Target, an ATP synthase F1 delta/epsilon subunit N-terminal domain-containing protein from the Parcubacteria group (possibly a single domain of it): MKLGIYSLEKTLFEGDAEKIIARTPLGEITVLDKHLPLISTLNGPSVDVIDKKEERTIIRISSGFLEVRPESEAIILAEEK

Starting nanobody, numbered sequentially along the chain: QVQLVESGGGLVQAGGSLRLSCAASGRTISDYAMGWFRQAPGKEREFVAVVNYSGTLTDYAHSVKGRFTISRDNAKNTVYLQMNSLKPEDTAVYYCAVLNFRLGEPAYVYWGQGTQVTVSS

The site lay mostly on the target's strands. The nanobody's CDR2 covered target P37 to T41 and reached E67, R69 and P70, while CDR3 lay against target Y6, L8, E73 and L77. Framework residues F37 and F47 met target F65, and the backbone of D31 in CDR1 hydrogen-bonded to target R69.

Each mutant was built on the best design so far, called the working design, and compared with it. All structures and binding effects here were predicted by a model, and none was measured in an experiment.

L57Y replaced a CDR2 leucine that rested on target P37, L38 and I39. This mutant was predicted to bind about as strongly as the starting design, which stayed in place. The tyrosine hydrogen-bonded to the backbone of target P37 and still covered P37 and L38, but it lost I39. The new bond may simply have offset the lost hydrophobic contact.

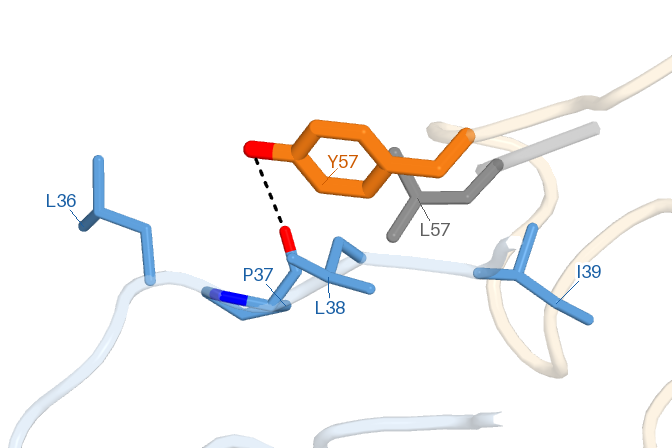
L57Y near target L36, P37, L38 and I39, with the old side chain in gray, the new one in orange and target residues in blue. In every panel, a dashed line is a polar contact in that particular model; a bond that most other predictions lack is treated as absent in the text.

L57V shortened the same leucine, again over target P37, L38 and I39. It was a predicted gain for binding and became the working design. Valine kept all three contacts, and binder F101 gained one with target F65. A compact, β-branched side chain may have let CDR2 settle more comfortably on this hydrophobic stretch.

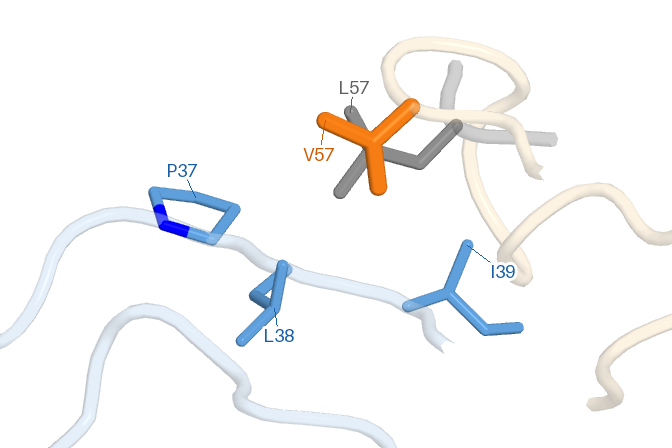
L57V beside target P37, L38 and I39.

Y108T changed a CDR3 tyrosine that only grazed target L8 and L77. Predicted affinity went down, and the substitution was dropped. Threonine made no lasting contact with the target, and binder F101 lost a contact with target E67. The ring may have helped to position CDR3.

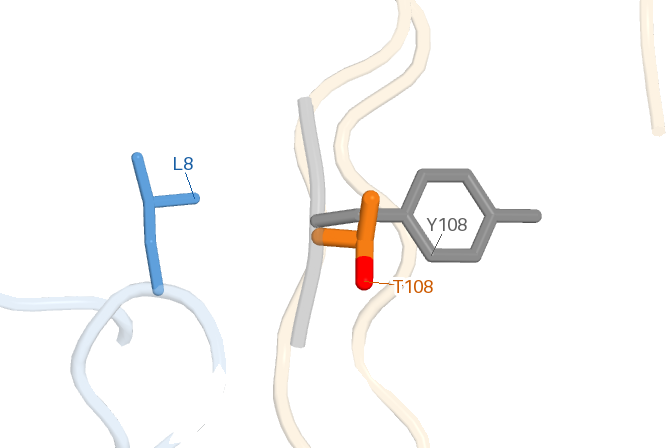
Y108T near target L8.

V51E put an acid in place of a CDR2 valine that had only marginal contact with target I39. This mutant was expected to bind more weakly than the working design. Glutamate touched the target just as little, so contacts did not explain the loss. This position usually faces a nanobody's core, where a charge would be costly.

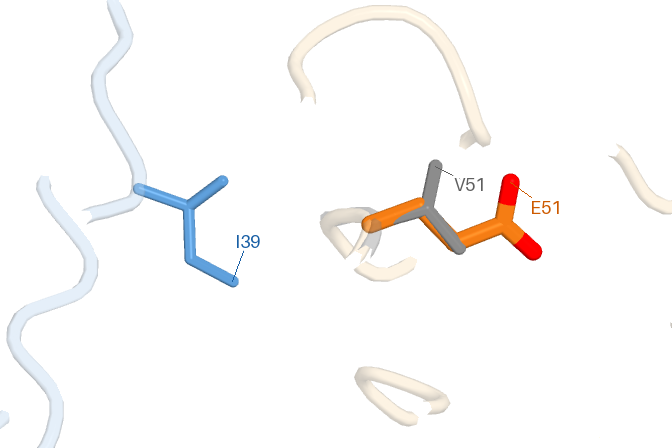
V51E near target I39.

Y53K replaced a CDR2 tyrosine that lay against target R69 and hydrogen-bonded through its own backbone to target E67. It was a large predicted loss for binding, and the complex could not be modelled with confidence. Lysine probably offered a poor substitute for the flat ring and brought a like charge close to target R69.

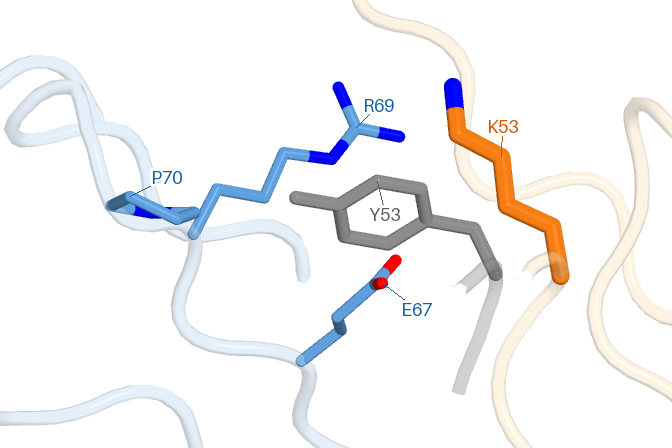
Y53K with target E67, R69 and P70.

R102Y exchanged a CDR3 arginine that merely brushed target Y6 and I75. Computed affinity fell steeply, and no reliable binding arrangement emerged. Such sparse contacts did not account for the effect, though arginine's charge or flexibility may have mattered to the loop.

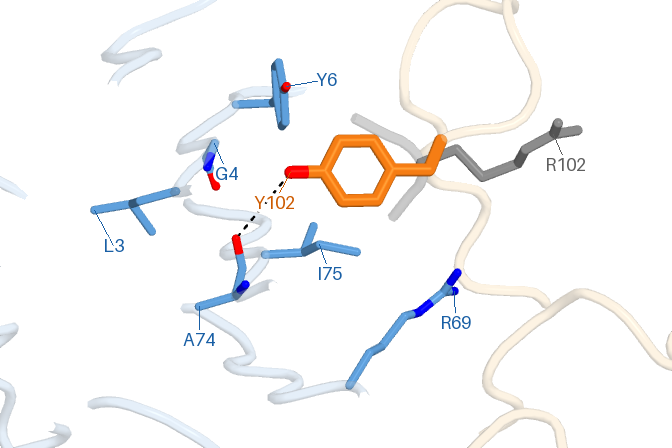
R102Y with target L3, G4, Y6, R69, A74 and I75.

V51L enlarged the CDR2 valine at the fringe of target I39. The model had this mutant binding more weakly than the working design, so valine stayed. Leucine hardly reached the target either. With both an acid and a larger hydrophobe disfavored, valine's shape probably suited the support of CDR2.

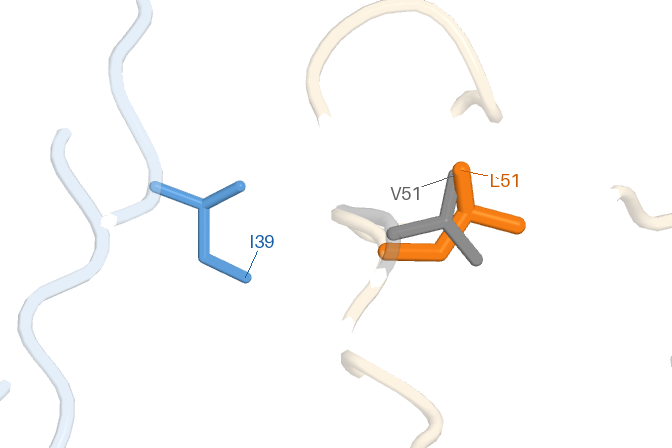
V51L near target I39.

V57Y/F101V changed the CDR2 valine on target P37, L38 and I39, along with a CDR3 phenylalanine on target F65, E67, I75 and L77. The pair was a large predicted gain for binding and became the working design. Y57 again covered only target P37 and L38. V101 sat against target Y6, I75 and L77, and binder V50 picked up target F65. A smaller side chain at 101 may have relieved crowding, although this mutant alone could not separate the two substitutions.

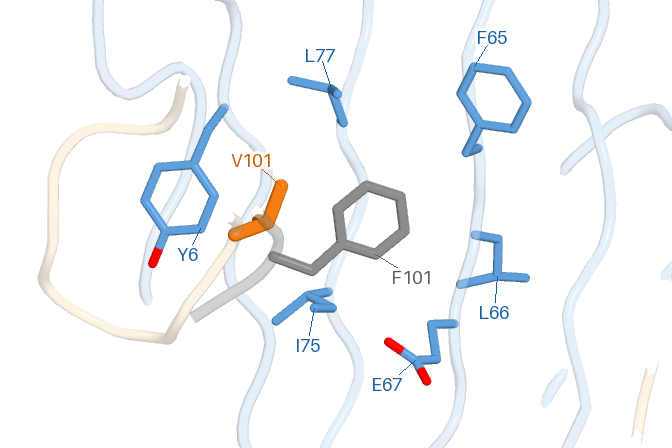
F101V among target Y6, F65, L66, E67, I75 and L77.

V50K/D59V altered two CDR2 residues. V50 had contacted target I39 and F65, while D59 had rested on target S40 and hydrogen-bonded to both the backbone and side chain of target T41. Predicted affinity dropped sharply, leaving no trustworthy model of the complex. Either substitution could have been responsible, since one put a charge against hydrophobic residues and the other removed a hydrogen-bonding carboxylate.

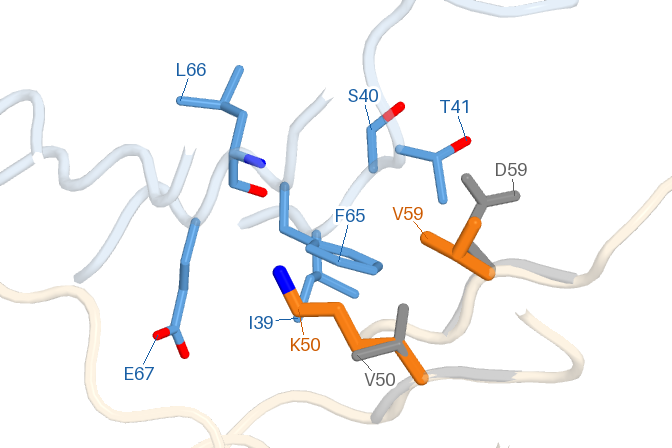
V50K/D59V laid onto the earlier design's pose, with target I39, S40, T41, F65, L66 and E67.

D59A/R102K removed that aspartate from target S40 and T41 and swapped the CDR3 arginine, by then only skimming target Y6. This mutant was predicted to bind far more weakly than the working design. A59 made only faint contact with target I39, S40 and T41, as did K102 with target Y6 and I75. Binder Y53 also lost its backbone bond to target E67. The missing bonds to target T41 were a plausible cause, but R102Y had already shown position 102 to be sensitive.

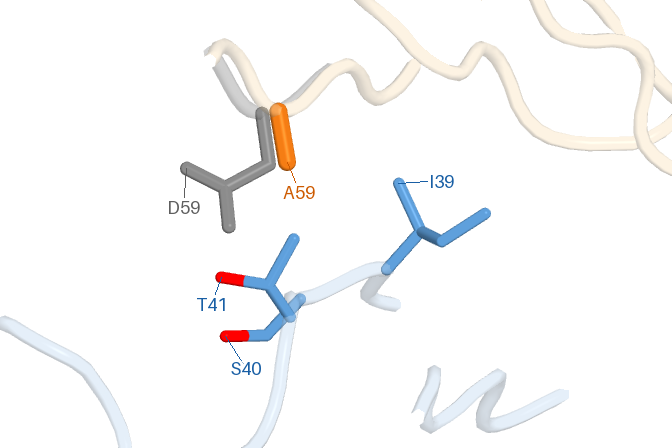
D59A beside target I39, S40 and T41.

Y57V returned valine to the CDR2 position where tyrosine covered target P37 and L38. It was a computed gain for binding and was carried forward. Valine recovered target I39, and binder N52 added a contact with target E67, again suggesting a closer fit for CDR2. The new working design differed from the earlier L57V design only by F101V, so the large gain from V57Y/F101V could now be attributed to valine at 101.

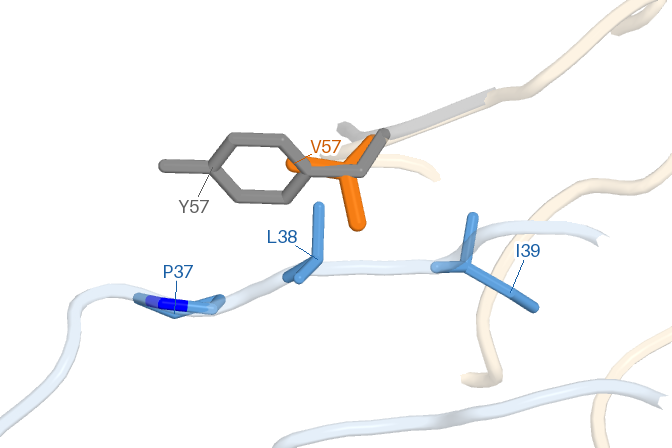
Y57V beside target P37, L38 and I39.

N52M/Y53N replaced two CDR2 neighbors. N52 had touched target I39 and E67, while Y53 had lain on target R69 and P70 with its backbone bonded to target E67. Modelled affinity went far down, and the binder could not be placed with any certainty. Losing the ring may have hurt, as with Y53K, but the longer side chain at 52 could also have contributed.

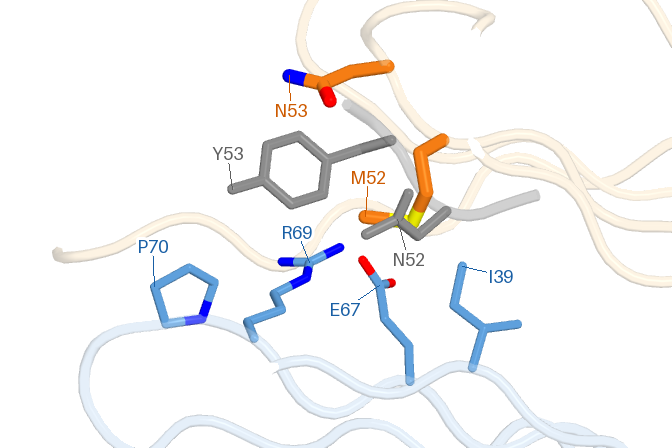
N52M/Y53N with target I39, E67, R69 and P70.

Y53W/V57E changed the tyrosine at target E67, R69 and P70 and the valine on target P37, L38 and I39. This mutant was expected to bind about as strongly as the working design and was not adopted. Both new residues preserved their predecessors' contacts, including the backbone bond to target E67. Tryptophan probably supplied a similar flat surface, and glutamate may have packed with its methylenes while leaving its charge in water. Opposing effects could also have cancelled.

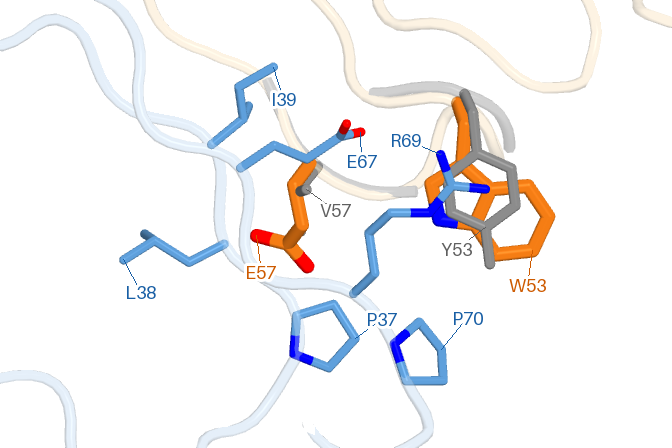
Y53W/V57E with target P37, L38, I39, E67, R69 and P70.

V101F/A107G changed the CDR3 valine on target Y6, I75 and L77, and an alanine in light contact with target Y6, S7, L8 and L77. Together they were a large predicted loss for binding. F101 contacted target F65, L66, E67, I75 and L77, and G107 formed a backbone-to-backbone hydrogen bond with target S7. However, binder N52 and Y53 lost their hold on target E67, and Y53 left target P70. The ring may have crowded CDR2, although glycine's share was unresolved.

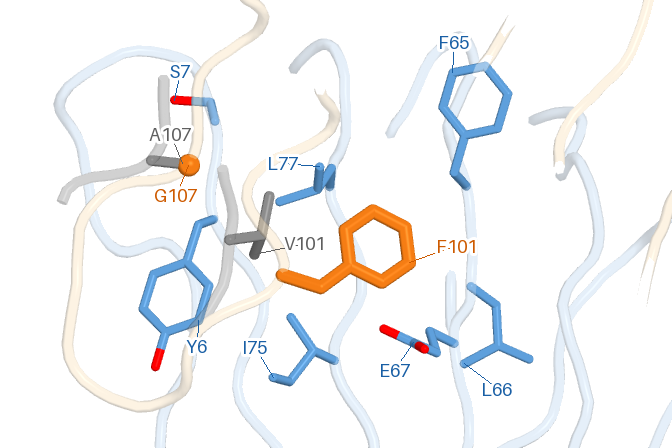
V101F/A107G with target Y6, S7, F65, L66, E67, I75 and L77.

N52Y put a ring in place of the CDR2 asparagine between target I39 and E67. Predicted affinity plunged, and the model found no convincing way to seat the binder. Taken with N52M/Y53N, this suggested that the space was too tight for a larger, less polar side chain.

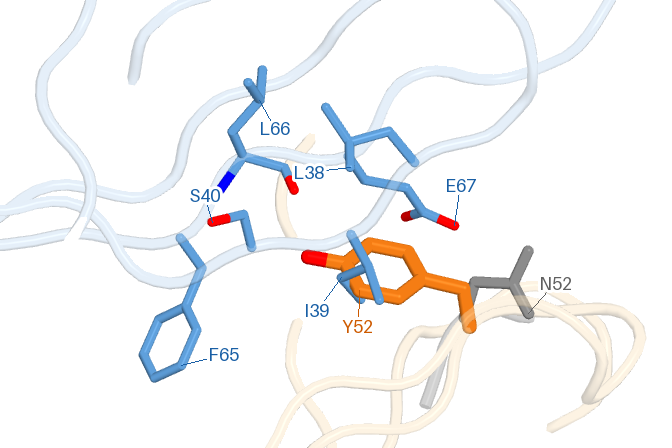
N52Y laid onto the earlier design's pose, with target L38, I39, S40, F65, L66 and E67.

A107G, on its own, removed the CDR3 methyl group that grazed target Y6, S7, L8 and L77. This mutant was computed to bind far more weakly than the working design. The backbone bond to target S7 reappeared and binder V109 gained target L8, but binder N52 lost target E67 and binder L103 lost target L3. Glycine probably loosened or shifted CDR3, at a cost the new hydrogen bond did not repay.

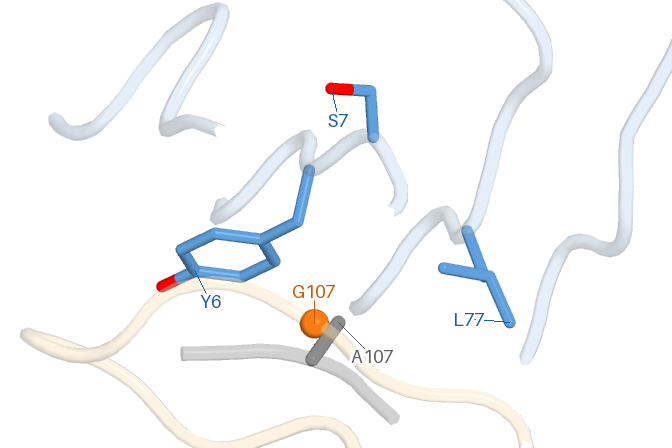
A107G near target Y6, S7 and L77.

V57L/E105G changed the CDR2 valine on target P37, L38 and I39, and a CDR3 glutamate at the edge of target Y6. The pair was a large modelled loss for binding and was discarded. Both positions kept their contacts and binder V109 gained target L8, but binder N52 lost target E67, as did the backbone bond from binder Y53. Leucine had already fared worse than valine at 57, and another glycine may have made CDR3 too flexible, though their shares were not separated.

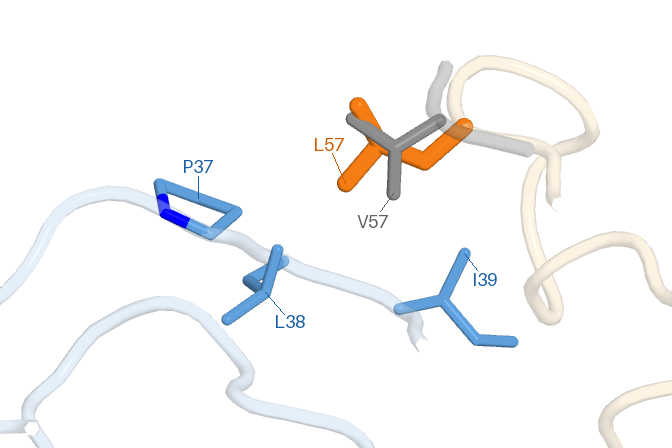
V57L beside target P37, L38 and I39.

The best design overall was L57V/F101V. It had a confidently modelled interface and was predicted to bind far more strongly than the starting nanobody.

Final sequence: QVQLVESGGGLVQAGGSLRLSCAASGRTISDYAMGWFRQAPGKEREFVAVVNYSGTVTDYAHSVKGRFTISRDNAKNTVYLQMNSLKPEDTAVYYCAVLNVRLGEPAYVYWGQGTQVTVSS

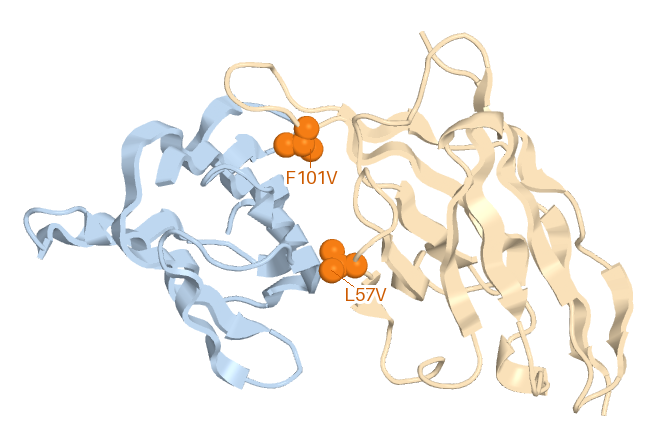
The final complex, with the target in pale blue, the binder in pale orange and the side chains that differ from the start as orange spheres.

The predictions favored compact hydrophobic side chains at two binder positions: valine at 101 against target Y6, I75 and L77, and valine at 57 along target P37, L38 and I39. Position 57 appeared fairly forgiving, while shrinking 101 brought the larger gain. Around them, binder F37, F47, V50 and L99 covered target F65, L103 met target L3, E73 and I75, and the G104 backbone bonded to target Y6 and E14. Of these supporting residues, only V50 was varied.

In CDR2, the predictions favored a small asparagine at 52 and an aromatic ring at 53 over target R69 and P70, with that residue's backbone bonded to target E67. They also supported keeping D59 on target T41, although it was only changed in pairs. They disfavored bulk at 52, lysine at 53 and glycine at 107, and argued for leaving V51, R102 and Y108 alone despite their scant contacts. An added hydrogen bond or a longer list of contacts did not by itself mean stronger predicted binding.